Student: The target is the type I-E CRISPR-associated protein Cse2/CasB from Alteromonadaceae: MNKELLQRGVSTALRWWKSMYASASELKKEGIQAAPTAWKAELKRAESIDAVLLSQGFRALWLSLSSDITEGSDKQVSENMLCWAAVAGALVSVSDNHTESFAKLAGRKGDGDKPVVSELRFAQLQQAQAPEEFLRRIRRILKQLKGKASVTQLAKDTCCWYQELTSNYPREADKRIAVRWAMDYYQAN

The starting minibinder is: MSEDDSSLTREERRERFRRIILEIFREFREEERENGVPVGELSDEEFERLLERKLDRQDRFYNR

Predicted complex (target, then binder):
Amino acid sequence: MNKELLQRGVSTALRWWKSMYASASELKKEGIQAAPTAWKAELKRAESIDAVLLSQGFRALWLSLSSDITEGSDKQVSENMLCWAAVAGALVSVSDNHTESFAKLAGRKGDGDKPVVSELRFAQLQQAQAPEEFLRRIRRILKQLKGKASVTQLAKDTCCWYQELTSNYPREADKRIAVRWAMDYYQAN
Amino acid sequence: MSEDDSSLTREERRERFRRIILEIFREFREEERENGVPVGELSDEEFERLLERKLDRQDRFYNR
């Protein structure tokens, strides 16, 4: 997925997230129709990528994405659908849209001298090899963050993670998502 | 709302969505078999019927 298409998808995901989480006054100001309450409830209960794919909220997100994402070869569309299912599953665990990335917030010291998210748990996210593993691990981290993360950065990071998983790209080590997450995590320490 | 850049009708988009979901779940089942993980109890035909029923239910909420 190219950079321009990714950015359009991320913008769509932000509006979709706001439809479930933003105040009535913010929704009116931005021209966003409030989502049915069932979307958020169903997605929060979805503990697998399978359940996310079958949810009403995911279907609504998918149908809002550009035809450049949702149309094409069956293989490409299937990969895109799994990618955006991982995005939807992660984003529903954010209740407080923050300016800073989840990785930076995770590395901050909580009570005492230890980071909010332990190095071990953060490393487990970096080692995810399937959307199912990513979903479980990112949700655990977001729960520790009390639902605080940048919605747009999380959506973008999830797409980058999935692209690396499926294409071994980018090849430059310092541009890979696990390295970028580590830079954010340890910079906050 | 980026629906204007698609040449497909609403019914065509619904059918494409359904078909891709079935493809993904078929691939999940195949991977489970290859890795020795227990496959779900539903046949592919039973899953297809359940999916259609679920999409019909969602259509009532989505359109309302």

Tutor: Every structure and binding outcome here is computed, not measured.

Student: The binder's Phe17 lies against the target's Phe58, Arg59, Trp62 and Met81, and its Leu55 meets target Arg59. What would you expect with tryptophan in place of Phe17 and tyrosine in place of Leu55?

Tutor: Expect far weaker predicted binding, with no reliable placement on the target. Either larger ring may crowd the interface. The starting design remains the incumbent.

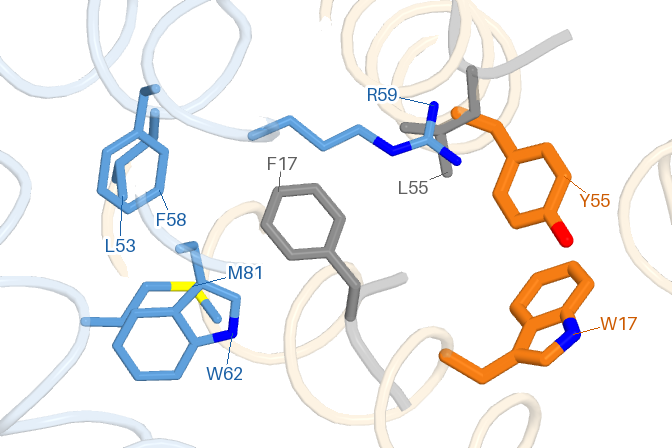
Tryptophan at 17 and tyrosine at 55, overlaid on the earlier pose near target Phe58, Arg59 and Trp62, with old side chains gray, new ones orange and target residues blue. The close-ups each come from a single predicted structure, whose polar contacts are dashed; the text follows the consensus of the predictions, so the two can differ.

Student: Is alanine in place of Asp4, a loop residue without steady contact, plus histidine in place of Phe28, which touches target Asp50 and Leu82, an upgrade?

Tutor: Yes, a predicted upgrade, and the new incumbent. Ala4 stays free, while His28 hydrogen-bonds to Asp50. A polar ring plausibly suits that carboxylate better, though neither swap is isolated.

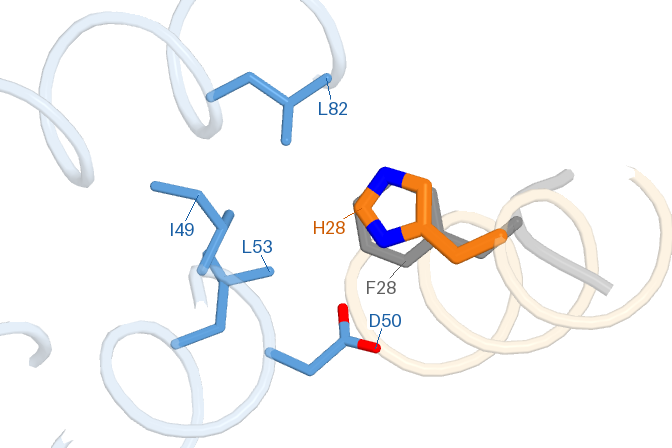
Histidine in place of Phe28, near target Asp50 and Leu82.

Student: Binder Phe25 touches target Asp50, and binder Lys54 meets target Glu42 and Leu54. What happens with alanine in place of Phe25 and methionine in place of Lys54?

Tutor: Predicted binding drops sharply. Ala25 only grazes Asp50. Met54 lies along target Leu54 through Gln56 and Arg59, but cannot form lysine's salt bridge to Glu42. Either loss could matter.

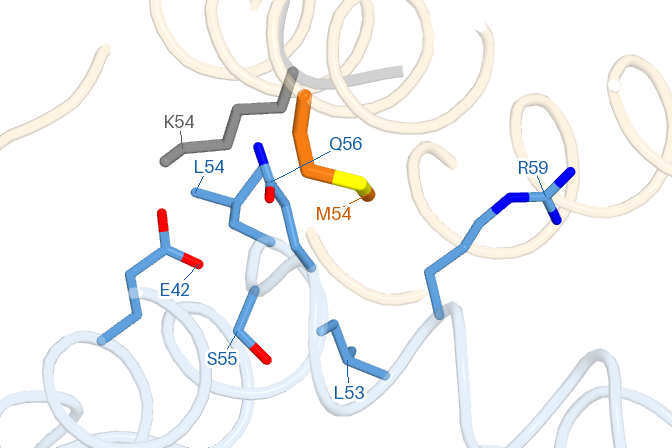
Methionine in place of Lys54, near target Glu42, Leu54 and Gln56.

Student: What would you expect from lysine in place of Arg16, valine in place of Ile21 and alanine in place of Leu50? The originals contact target Gly72 and Asp74, Leu53 and Met81, and Leu54, respectively.

Tutor: Expect roughly unchanged binding in the model, so the incumbent stays. Lys16 keeps the hydrogen bond to Gly72's backbone, trading the Asp74 salt bridge for target Val77. Val21 keeps both partners, and Ala50 just brushes Leu54. The lost contacts seem dispensable in this combination.

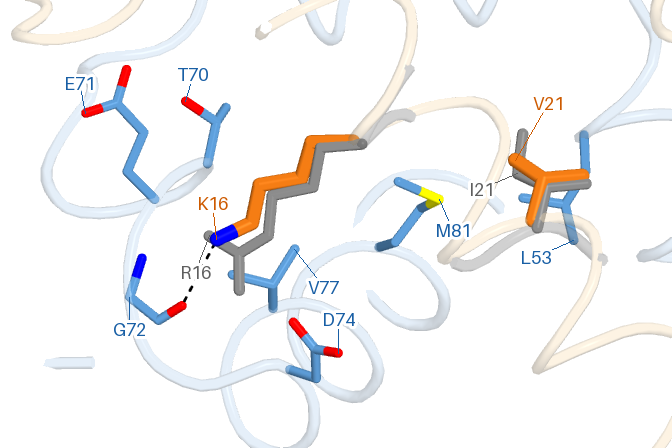
Lysine at 16 and valine at 21, near target Leu53, Gly72, Asp74 and Met81.

Student: Is methionine in place of Ile21, with leucine in place of Arg57 and glutamate in place of Asp59, an upgrade? Beyond Ile21's contacts, Arg57 grazes target Gln56, and Asp59 forms a salt bridge with target Arg59.

Tutor: No, it's a predicted downgrade. Met21 adds target Leu54 and Leu57 stays marginal, but Glu59 loses the bridge. That may be the cost, suggesting that reach matters as well as charge.

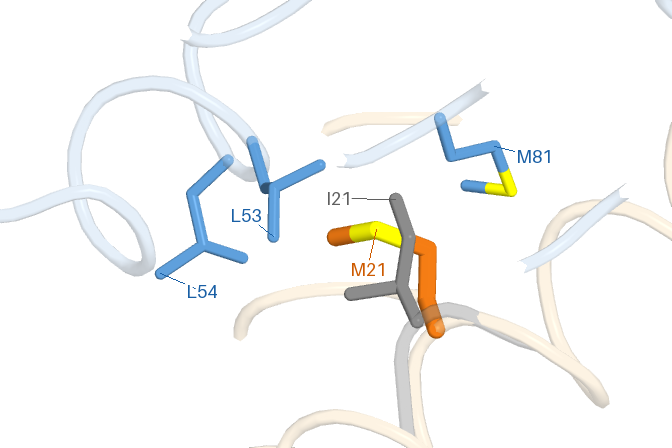
Methionine in place of Ile21, near target Leu53, Leu54 and Met81.

Student: What happens with just tyrosine in place of Ile21, beside target Leu53 and Met81?

Tutor: Predicted binding falls steeply, and no convincing pose emerges. This nonpolar spot probably lacks room for a rigid ring with a hydroxyl.

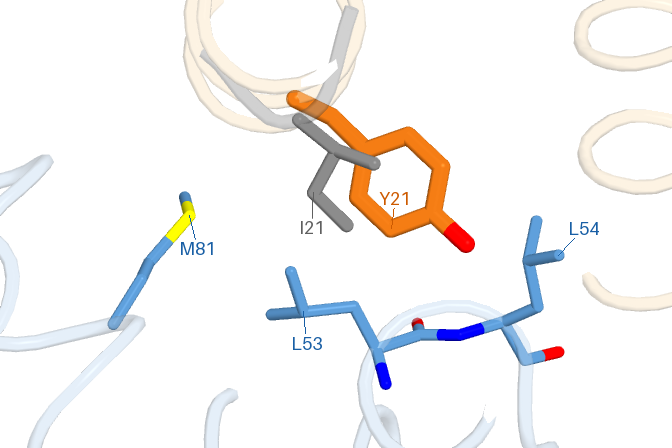
Tyrosine in place of Ile21, with target Leu53, Leu54 and Met81.

Student: What would you expect from tryptophan in place of Phe61, a second-helix residue with no steady target contact?

Tutor: Expect stronger predicted binding; this becomes the incumbent. Trp61 reaches target Gln33, Pro36 and Trp39, and binder Tyr62 gains target Leu63. The broader ring probably covers surface that phenylalanine couldn't, and this swap acts alone.

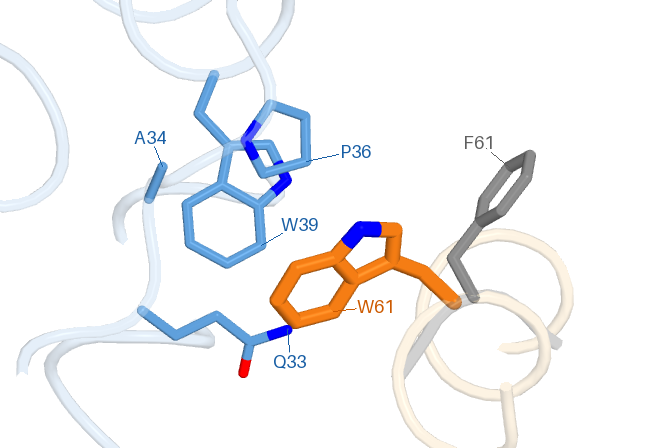
Tryptophan in place of Phe61, near target Gln33, Pro36 and Trp39.

Student: Is valine in place of Phe25, which now only skims target Asp50, an upgrade?

Tutor: No, the prediction is a sideways move, and it isn't kept. Val25 rests against Asp50, so the ring appears unnecessary.

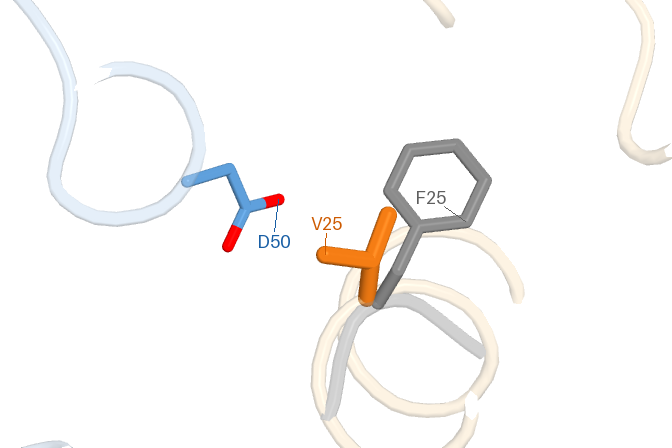
Valine in place of Phe25, beside target Asp50.

Student: What happens with leucine in place of Asp5, which brushes target Ser66 and Ser67, and methionine in place of Phe17, seated against target Phe58, Arg59, Trp62 and Met81?

Tutor: Modelled binding goes down a long way. Leu5 makes no steady contact, and Met17 exchanges Phe58 for target Leu63. A flexible chain may fill this aromatic site less well, though Leu5 could share the blame.

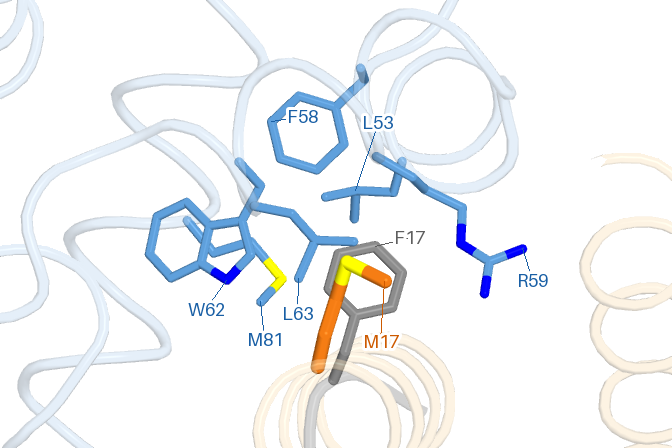
Methionine in place of Phe17, near target Phe58, Trp62 and Leu63.

Student: What would you expect from arginine in place of both Leu50 and Lys54? Each touches target Leu54, and the lysine also pairs with target Glu42.

Tutor: Expect weaker predicted binding. Both arginines still touch Leu54, and Arg54 keeps the salt bridge while adding a backbone hydrogen bond. The contacts don't explain the decline.

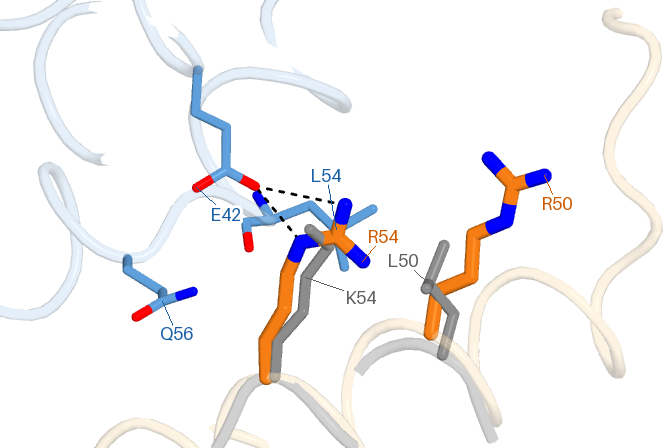
Arginines at 50 and 54, near target Glu42, Leu54 and Gln56.

Student: Is methionine in place of Ser6, tryptophan in place of His28 and leucine in place of Phe47 an upgrade? Ser6 and His28 hydrogen-bond to target Glu71 and Asp50, respectively, and Phe47 touches target Leu54.

Tutor: No, it's a large predicted downgrade. Met6 and Leu47 lose their partners. Trp28 spreads over target Ile49, Asp50, Leu53 and Leu82 without the hydrogen bond. Its extra coverage apparently cannot offset the combined losses.

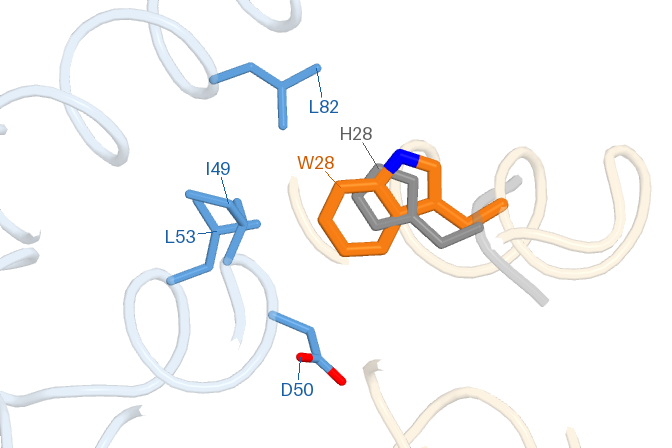
Tryptophan in place of His28, near target Ile49, Asp50, Leu53 and Leu82.

Student: What happens with glycine in place of Ser2, which touches target Ser64 and hydrogen-bonds to target Leu65's backbone?

Tutor: Predicted binding stays put, as does the incumbent. Gly2 only brushes that stretch, so this terminal contact probably contributes little.

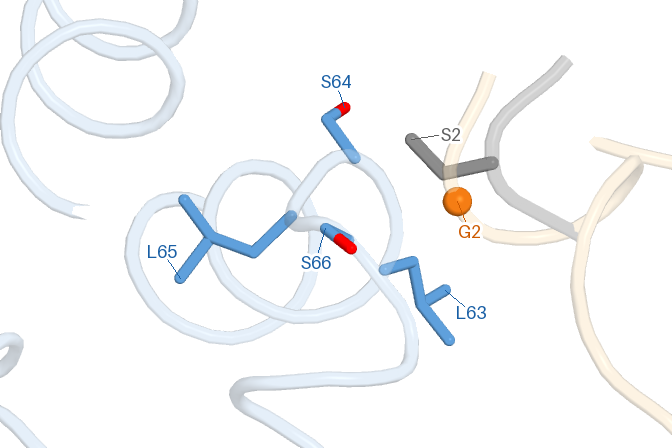
Glycine in place of Ser2, near target Ser64 and Leu65.

Student: What would you expect from tyrosine in place of Ile20, valine in place of His28 and phenylalanine in place of Tyr62? The originals meet target Val77, Ser78 and Met81; Asp50; and Leu63, respectively.

Tutor: Expect about the same computed binding, and no new incumbent. Tyr20 hydrogen-bonds to target Asp74, which binder Arg16 releases. Val28 loses contact, while Phe62 adds target Gln56, Arg59 and Ala60. Gains may balance losses, so His28's bond doesn't look indispensable.

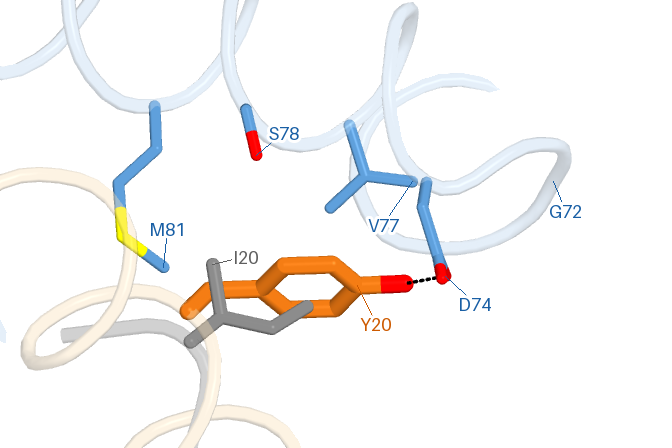
Tyrosine in place of Ile20, near target Asp74, Val77 and Met81.

Student: Is glycine in place of Ile24, with tryptophan in place of Phe47, an upgrade? Ile24 nestles among target Leu53, Ser78, Met81 and Leu82, and Phe47 meets target Leu54.

Tutor: No, it's a severe predicted downgrade, without a dependable pose. Glycine probably leaves a hydrophobic cavity and loosens the first helix, although Trp47 may also interfere.

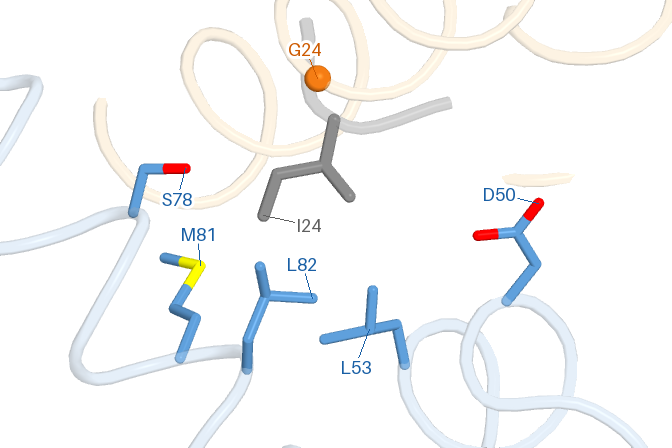
Glycine in place of Ile24, with target Leu53, Met81 and Leu82.

Student: What happens with tyrosine in place of Ser2, valine in place of Ile21 and glutamate in place of Arg57? The originals touch target Ser64 and Leu65; Leu53 and Met81; and, faintly, Gln56.

Tutor: Predicted binding goes up, giving a new incumbent. Tyr2 has no steady partner, Val21 keeps isoleucine's, and Glu57 remains marginal. Elsewhere, binder Gln58 gains target Trp39, and binder Lys54 gains a backbone hydrogen bond to Gln56. Both also appear in the neutral Val25 variant, so the cause is unclear.

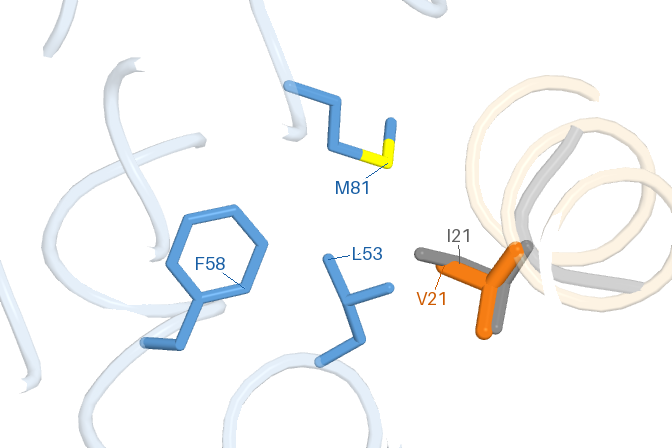
Valine in place of Ile21, near target Leu53, Phe58 and Met81.

Student: Which design is best overall?

Tutor: That one, predicted to bind far better than the start. It carries Tyr2, Ala4, Val21, His28, Glu57 and Trp61: MYEADSSLTREERRERFRRIVLEIFREHREEERENGVPVGELSDEEFERLLERKLDEQDRWYNR

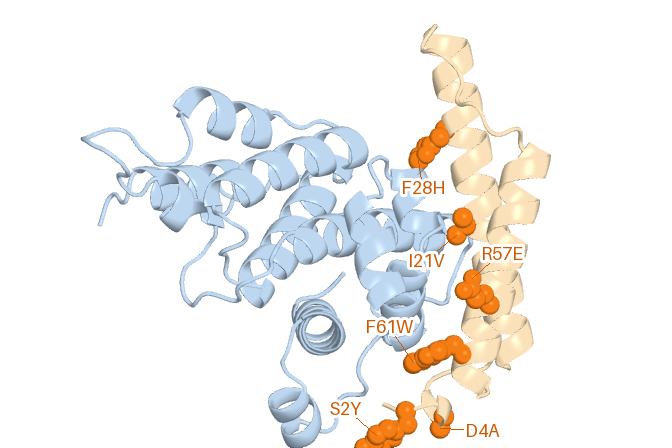
The final complex, with target pale blue, binder pale orange and changed side chains as orange spheres.

Student: What does this target want from a binder?

Tutor: The predictions favor a hydrophobic first-helix face: phenylalanine at 17, valine or isoleucine at 21, and isoleucines at 20 and 24, covering target Leu53, Phe58, Trp62 and Met81. On the second helix, they favor tryptophan at 61 against target Pro36 and Trp39, the clearest single gain, with nonpolar residues around target Leu54.

Around that core, the best design pairs binder His28 with target Asp50, Lys54 with Glu42, and Asp59 with Arg59, though no variant isolates those pairs. Positions 2 and 25 tolerate smaller residues. Avoid tyrosine at 21, and be wary of replacing Phe17, Ile24 or Lys54, since every variant that does so is predicted to bind less well.